The target is a bacterial SET domain-containing protein, from a family best known for methylating lysines.

Target sequence: MDHPLVYVKESVIHGKGLFAKQTIKAGAIIGEIAGKPAADDGPYVLWLDEDSRLAIEVQNVFKYINHNPEPNACYYDDLTVVALRDIEKDEEITHHYGECWDE

Its site spanned a strand carrying Val45, Leu46 and Trp47, a short helix from Phe62 to Tyr64, loops around His14, Glu50 and Tyr97, and a helical turn at Cys100 and Trp101. The binder was a helical miniprotein of 91 residues, which served as the first baseline.

Starting binder: SVEALRRRIVGRFLANPGAVEEIIKELKAEIKAVHERLRAQPPSPENDGGFPGHFAFANMPKLLEKLRNSTDPAKQLRYIERVFEILARLQ

Backbone model:
């Protein structure tokens, strides 16, 4: 998988992770989570609407984004991934899973 | 076990649908426990090198939010059961 701003390698968190190819400034768009419509659940299936069962099977590099309780990135409902703070070259890019991890 | 917890939680909900916040706290604890168990396992090629379950751990919090915000007990029960369906696949 090729991307202008990020790359995949082994993570100290677990398994593979997503890393910055270069400095990414706070507020910058890192990229977009993308894939194909999903009919079934799976590890890379991200739900867009829980009631309508609208889901995407993520197929680009963002499938490897790991969770961190203090993340440096987030994604919005339009699947745009944005830096929450400055991210240094070779720093792992992480997001937050949500409510369960707010403690 | 996950099935024992499922029976207890579903039973509690059916007996008292108003116990949603207590049920959410217990579901959060189980989700975190499963996540920590999977995080402690060595990486496996079977998951294409990614974290086992991965976005399931982002999807389940969305179900808990729906559970909290719904006023329809049938929908609330469905959200609870969907959390347990996911947890069961992660065993």
């Amino acid at each position: 998988m090729d991307h202008p701003l990020v790359y995949v390698k082994e993570s100290v968190i677990h398994g593979k992770g997503l890393f910055a190819k270069q400095t990414i400034k706070a507020g910058a768009i890192i990229g977009e989570i993308a894939g194909k419509p999903a009919a079934d659940d799976g590890p890379y299936v991200l739900w867009l609407d829980e009631d309508s069962r609208l889901a995407i099977e993520v197929q680009n590099v963002f499938k490897y984004i790991n969770h961190n309780p203090e993340p440096n990135a987030c994604y919005y409902d339009d699947l745009t991934v944005v830096a929450l703070r400055d991210i240094e070259k070779d720093e792992e890019i992480t997001h937050h899973y949500g409510e369960c991890w707010d403690e | 076990s996950v099935e024992a917890l499922r029976r207890r939680i579903v039973g509690r909900f059916l007996a008292n649908p108003g116990a949603v916040e207590e049920i959410i706290k217990e579901l959060k604890a189980e989700i975190k426990a499963v996540h920590e168990r999977l995080r402690a396992q060595p990486p496996s090629p079977e998951n294409d090198g990614g974290f086992p379950g991965h976005f399931a751990f982002a999807n389940m919090p969305k179900l808990l939010e729906k559970l909290r915000n719904s006023t329809d007990p049938a929908k609330q029960l469905r959200y609870i059961e969907r959390v347990f369906e996911i947890l069961a696949r992660l065993q």

Nothing here was measured: the structures were computed, and every statement about binding was inferred from them.

## Leucine 38 to aspartate

Changing leucine 38 to aspartate was predicted to leave binding weaker than the baseline's. Both side chains, in the binder's second helix, only grazed the target's His14, so direct contacts explained little. Aspartate is a poor helix former and may have unsettled the binder itself.

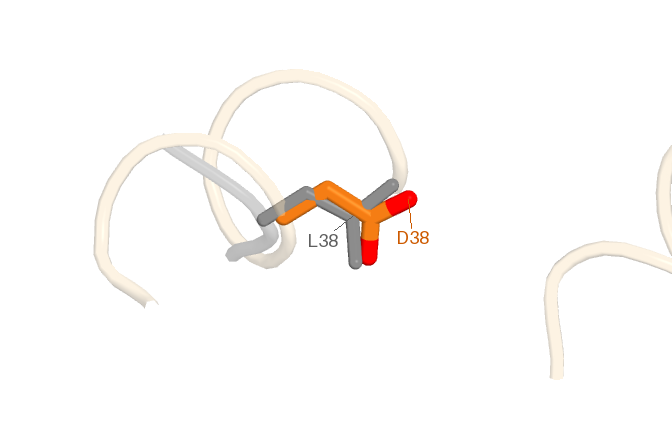
Leucine 38 to aspartate, with no target residue near enough to draw; close-ups show the old side chain in gray, the new in orange and target residues in blue. Here and below, any dashes link polar atoms that lie close in one sampled model; the text follows the consensus of the predictions, so the two can differ.

## Alanine 58 to isoleucine

Given alanine 58 to isoleucine, the mutant was expected to roughly match the baseline. In the third helix, alanine rested against the target's Tyr97, and isoleucine also reached Leu46, Tyr75 and His95. The binder's Phe55 lost touch with the target's Ile65, however, so the extra packing may have been offset nearby.

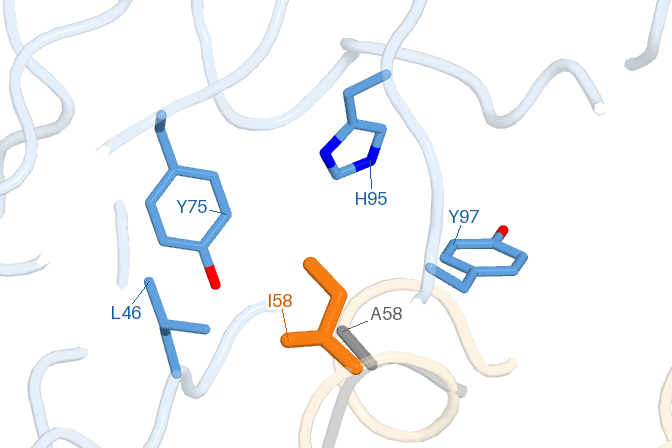
Alanine 58 to isoleucine, with the target's Leu46, Tyr75, His95 and Tyr97.

## Histidine 35 to methionine

Histidine 35 to methionine appeared to impair modelled binding. From the second helix, histidine lay against the target's Tyr97 and Trp101, whereas methionine kept only Trp101. A flat ring probably suited this aromatic pair better than a flexible chain.

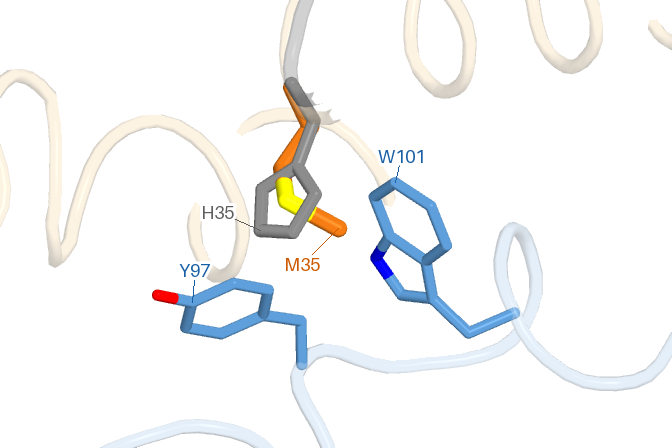
Histidine 35 to methionine, with the target's Tyr97 and Trp101.

## Lysine 32 to arginine

The predicted effect of lysine 32 to arginine was that binding became neither stronger nor weaker. This second-helix position kept its hydrogen bond to the backbone of the target's Cys100, and traded packing on that residue for a salt bridge with Glu103. Either long, basic side chain seemed to serve.

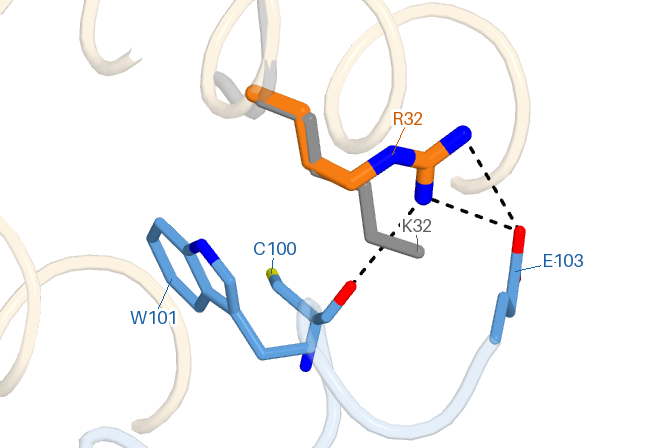
Lysine 32 to arginine, with the target's Cys100, Trp101 and Glu103.

## Lysine 62 to valine

With lysine 62 changed to valine, modelled binding was weaker than the baseline's. Lysine had reached from the third helix to hydrogen-bond with the backbone of the target's Trp47 and lie along Glu50. Valine made no lasting contact, and its short, branched, nonpolar side chain may have suited neither the helix nor this polar edge.

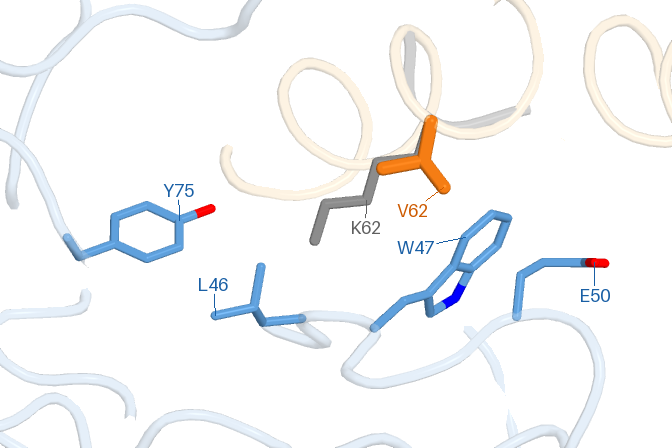
Lysine 62 to valine, with the target's Leu46, Trp47, Glu50 and Tyr75.

## Phenylalanine 55 to glutamate

Phenylalanine 55 to glutamate greatly weakened predicted binding. The third-helix ring had nestled among the target's Tyr44, Val45, Leu46, Val58, Lys63 and Ile65, with its backbone hydrogen-bonded to that of Pro43. The mutant could not be placed reliably, presumably because burying a carboxylate in so greasy a pocket is costly.

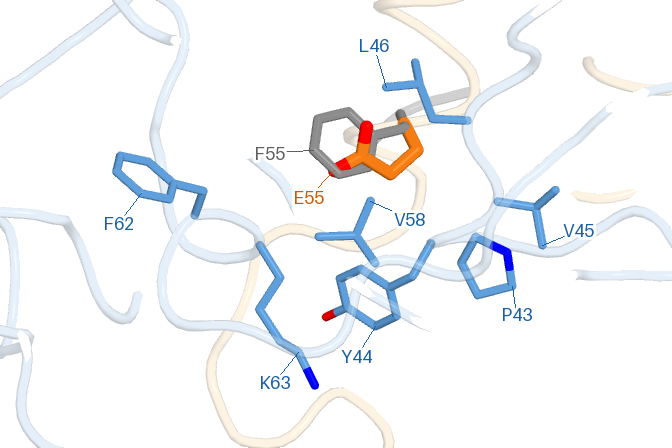
Phenylalanine 55 to glutamate, with target residues including Tyr44, Val45, Leu46 and Val58.

## Phenylalanine 55 to histidine

For phenylalanine 55 to histidine, the computed result was far worse than the baseline. Again no trustworthy binding arrangement emerged. Histidine is aromatic but smaller and more polar, which suggested that the pocket needed a hydrophobic ring.

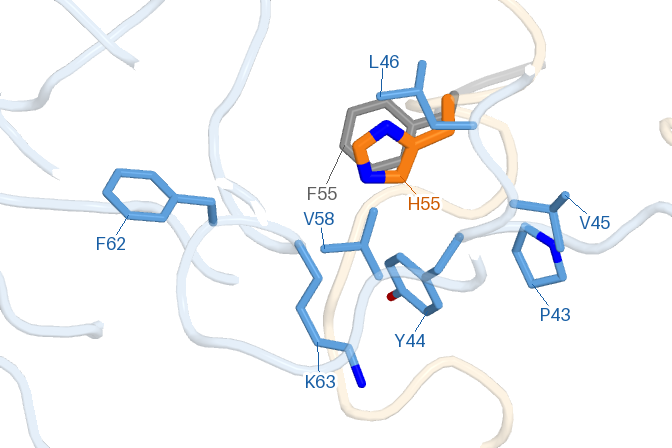
Phenylalanine 55 to histidine, with target residues including Tyr44, Val45, Leu46 and Val58.

## Isoleucine 31 to tyrosine

Given isoleucine 31 to tyrosine, binding was expected to stay about level. Isoleucine, in the second helix, touched the target's Cys100 and Trp101; tyrosine stayed on Trp101 and hydrogen-bonded to the Cys100 backbone. Neighboring binder residues gained hydrogen bonds, but its Arg68 lost a salt bridge to the target's Glu99, perhaps evening things out.

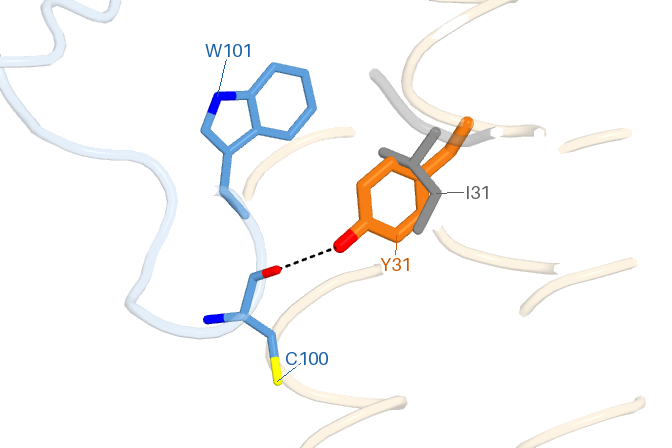
Isoleucine 31 to tyrosine, with the target's Cys100 and Trp101.

## Lysine 62 to glutamate

Lysine 62 to glutamate appeared to have little effect on predicted binding. Glutamate gave up lysine's contacts with the target's Trp47 and Glu50 and sat near the like-charged Asp49, while the binder's Arg82 gained a salt bridge to the target's Asp41. Lysine's contacts were evidently dispensable, so valine's cost more likely came from its shape or lack of polarity.

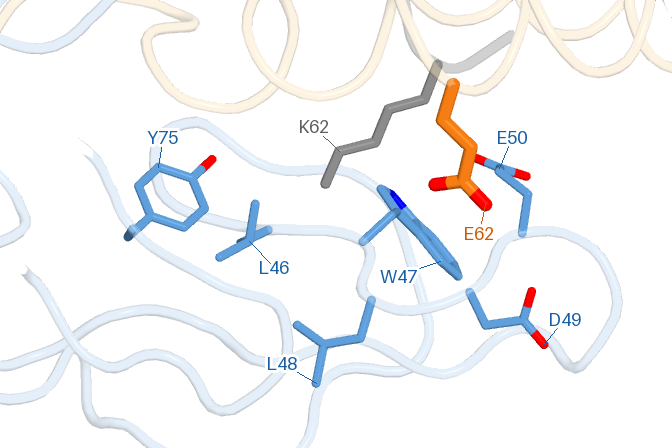
Lysine 62 to glutamate, with target residues including Trp47, Asp49 and Glu50.

## Aspartate 48 to isoleucine

The effect of aspartate 48 to isoleucine was predicted to be weaker binding. In the loop between the binder's second and third helices, aspartate had formed a salt bridge with the target's Lys63 and hydrogen bonds with Tyr64. Isoleucine's side chain could offer neither, and the mutant's position on the target was left uncertain.

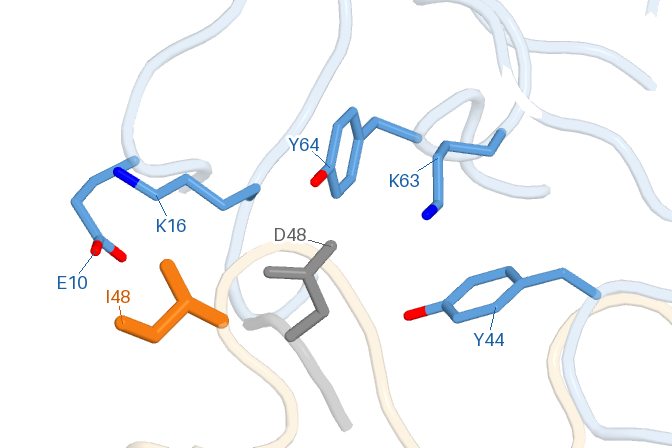
Aspartate 48 to isoleucine, with target residues including Lys16, Lys63 and Tyr64.

## Proline 61 to methionine

With proline 61 changed to methionine, predicted binding was far stronger, and this mutant became the baseline. Proline touched the target's Cys100 and Trp101; methionine kept both and extended to Tyr97 and Gly98. The binder's Lys28, Lys32 and His35 also gained hydrogen bonds to this patch. Methionine probably filled the space better, and restoring a backbone amide hydrogen may have steadied the third helix.

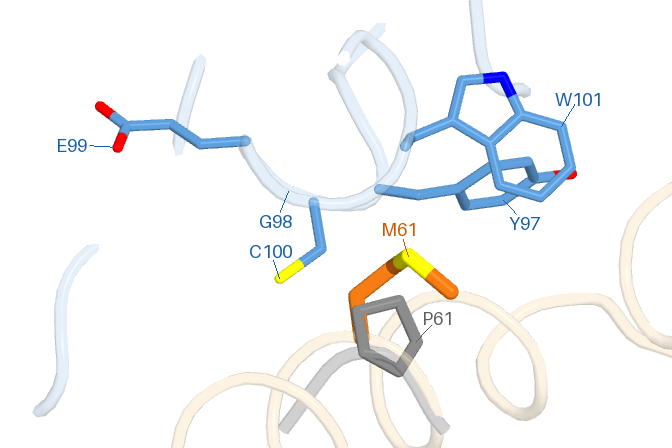
Proline 61 to methionine, with the target's Tyr97 through Trp101.

## Glycine 50 to alanine

Glycine 50 to alanine, added to the Met61 baseline, weakened computed binding. The loop glycine had only brushed the target, whereas alanine pressed against its Tyr44, Lys63 and Tyr64 and made a backbone hydrogen bond to Tyr44. The binder's Asn47, Asp48 and His54 each lost a hydrogen bond, though, suggesting that even a methyl group displaced the loop.

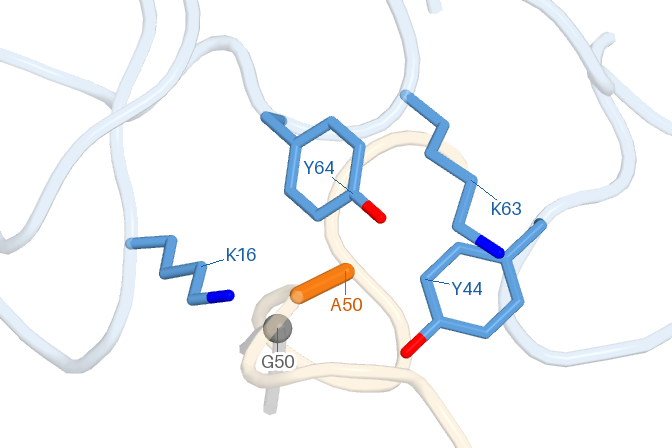
Glycine 50 to alanine, with the target's Lys16, Tyr44, Lys63 and Tyr64.

## Phenylalanine 55 to tyrosine

For phenylalanine 55 to tyrosine, the prediction was worse than the baseline. Tyrosine stayed against the target's Tyr44, Leu46 and Val58 and hydrogen-bonded to the Phe62 backbone, but lost Val45, Lys63, Ile65 and the backbone bond to Pro43. Accommodating the hydroxyl apparently shifted the ring from its seat.

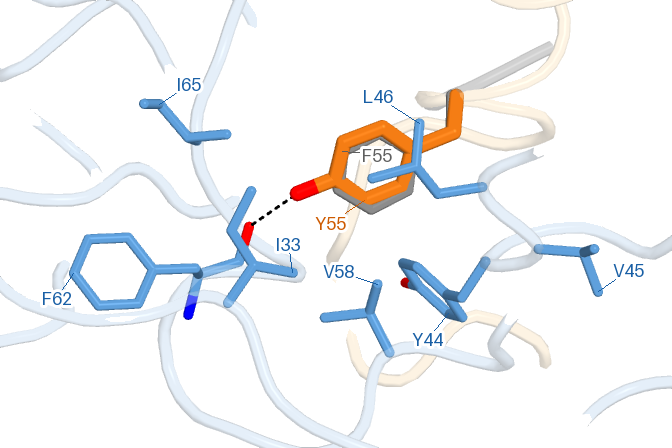
Phenylalanine 55 to tyrosine, with target residues including Tyr44, Leu46, Val58 and Phe62.

## Aspartate 48 to glycine

Given aspartate 48 to glycine, the mutant was expected to fall short of the baseline. Here aspartate's salt bridge was with the target's Lys16. Glycine made backbone hydrogen bonds to the target's Lys16 and Tyr64 but had no charge to pair. Together with isoleucine, this pointed to the carboxylate as the useful feature.

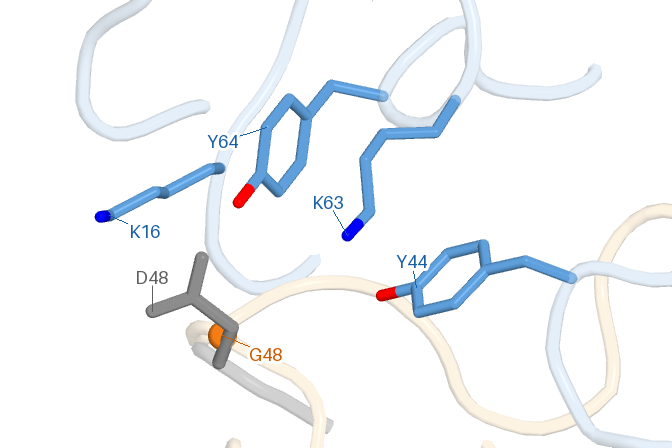
Aspartate 48 to glycine, with the target's Lys16, Tyr44, Lys63 and Tyr64.

## Glycine 49 to glutamate

Glycine 49 to glutamate appeared to leave modelled binding about the same. The loop kept its backbone-to-backbone hydrogen bond with the target's Lys16, and glutamate lay along that lysine without forming a salt bridge. Unlike its neighbor Gly50, this position seemed to have room for a side chain.

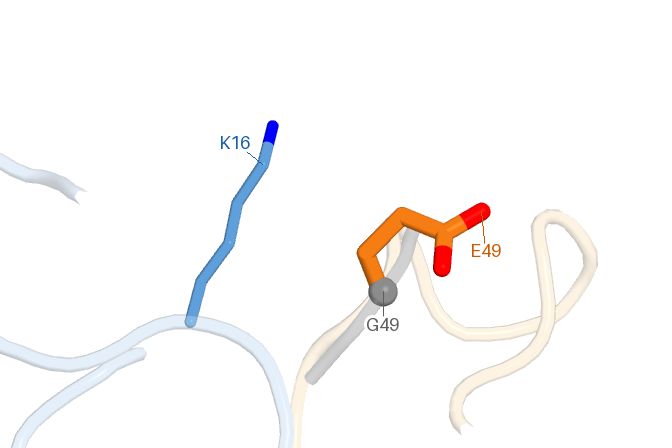
Glycine 49 to glutamate, with the target's Lys16.

## Phenylalanine 55 to tryptophan

The effect of phenylalanine 55 to tryptophan was expected to be much weaker binding. The indole reached the target's Ile33, Tyr75 and His95, but lost Val45, Lys63 and the backbone bond to Pro43. The binder's His54 also lost its hydrogen bond to the target's Lys63. The ring was probably too large to fit without moving the helix.

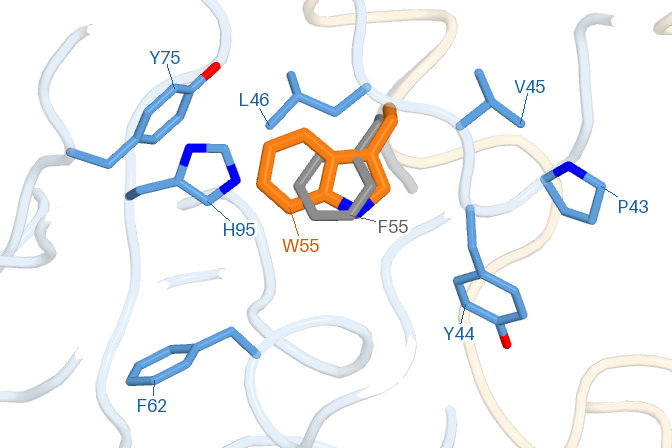
Phenylalanine 55 to tryptophan, with target residues including Tyr44, Leu46, Tyr75 and His95.

## Histidine 54 to asparagine

With histidine 54 changed to asparagine, predicted binding was stronger, and the mutation joined Met61 in the baseline. Early in the third helix, histidine had leaned on the target's Tyr44 and Tyr64 and hydrogen-bonded to the Lys63 backbone. Asparagine gave up the packing, kept that bond and added one from its own backbone to the target's His95. The binder's Asp48 and Gly50 gained backbone hydrogen bonds too, so the smaller side chain may have let the loop settle.

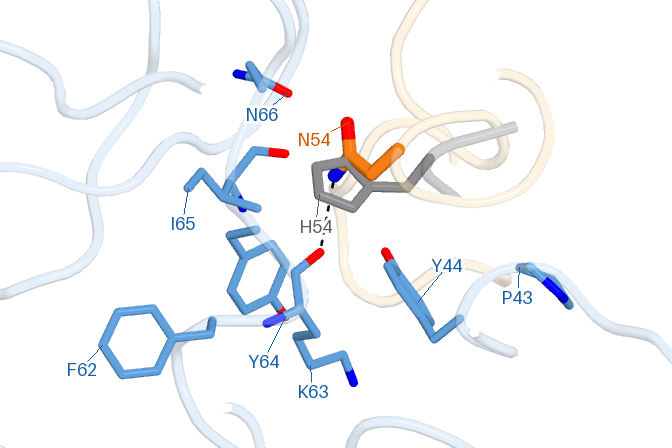
Histidine 54 to asparagine, with target residues including Tyr44, Lys63 and Tyr64.

## Arginine 39 to glutamine

Arginine 39 to glutamine left computed binding essentially unchanged. From the second helix, arginine had hydrogen-bonded to the backbone of the target's Ile13 and rested on His14. Glutamine scarcely reached either, implying that these contacts contributed little.

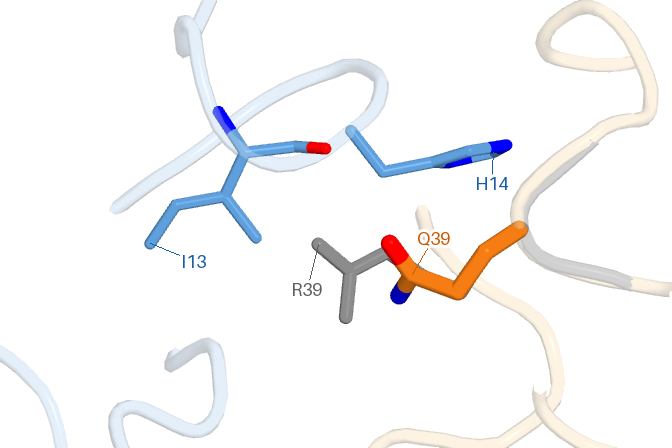
Arginine 39 to glutamine, with the target's Ile13 and His14.

## Arginine 39 to leucine

For arginine 39 to leucine, the prediction was about equal to the baseline. Leucine kept the contact with the target's His14 but lost the hydrogen bond to Ile13. Charged, neutral polar and hydrophobic side chains thus all seemed acceptable here.

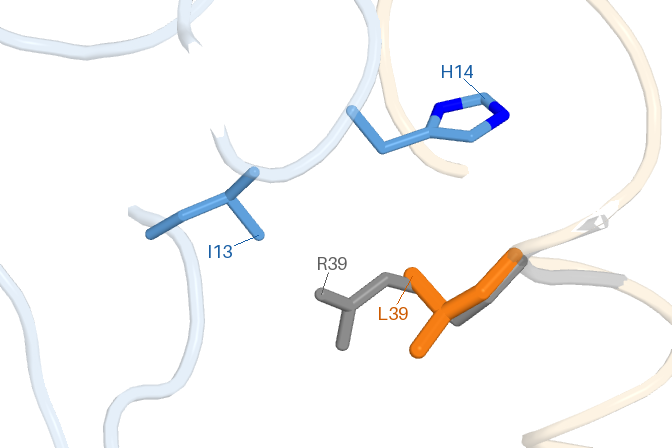
Arginine 39 to leucine, with the target's Ile13 and His14.

## What the target wants

The best design carried proline 61 to methionine and histidine 54 to asparagine. It was predicted to bind far better than the start, with a confidently modelled interface.

Final binder: SVEALRRRIVGRFLANPGAVEEIIKELKAEIKAVHERLRAQPPSPENDGGFPGNFAFANMMKLLEKLRNSTDPAKQLRYIERVFEILARLQ

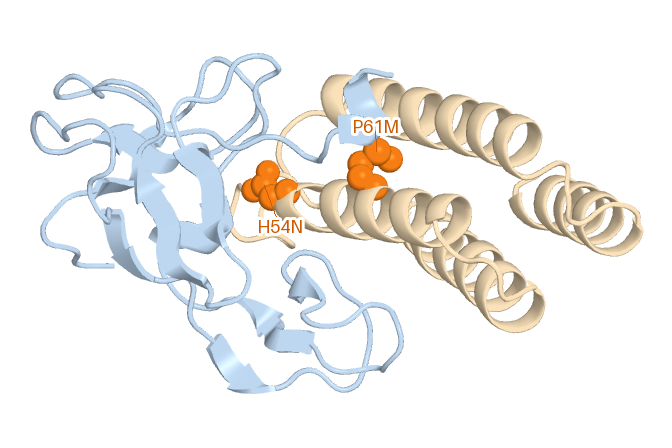
The whole final complex, with the target pale blue, the binder pale orange and the side chains that differ from the start as orange spheres.

The predictions favored a binder anchored by its third helix, with Phe55 in the hydrophobic pocket around the target's Leu46 and Val58, and Met61 spread across the target's Tyr97 to Trp101. The binder's His35 suited that same aromatic patch, and its small, polar Asn54 suited the pocket's rim. In the binder's loop, they favored an acidic Asp48 near the target's lysines and an unencumbered Gly50.

Binder positions 31, 32, 39, 49 and 58 tolerated the substitutions tried, and position 62 accepted a long side chain of either charge. The predictions argued against polar or larger replacements for Phe55, removing the charge at 48, methionine at 35, aspartate at 38 and valine at 62. Extra contacts alone were a poor guide, since several larger side chains touched more of the target while existing interactions slipped.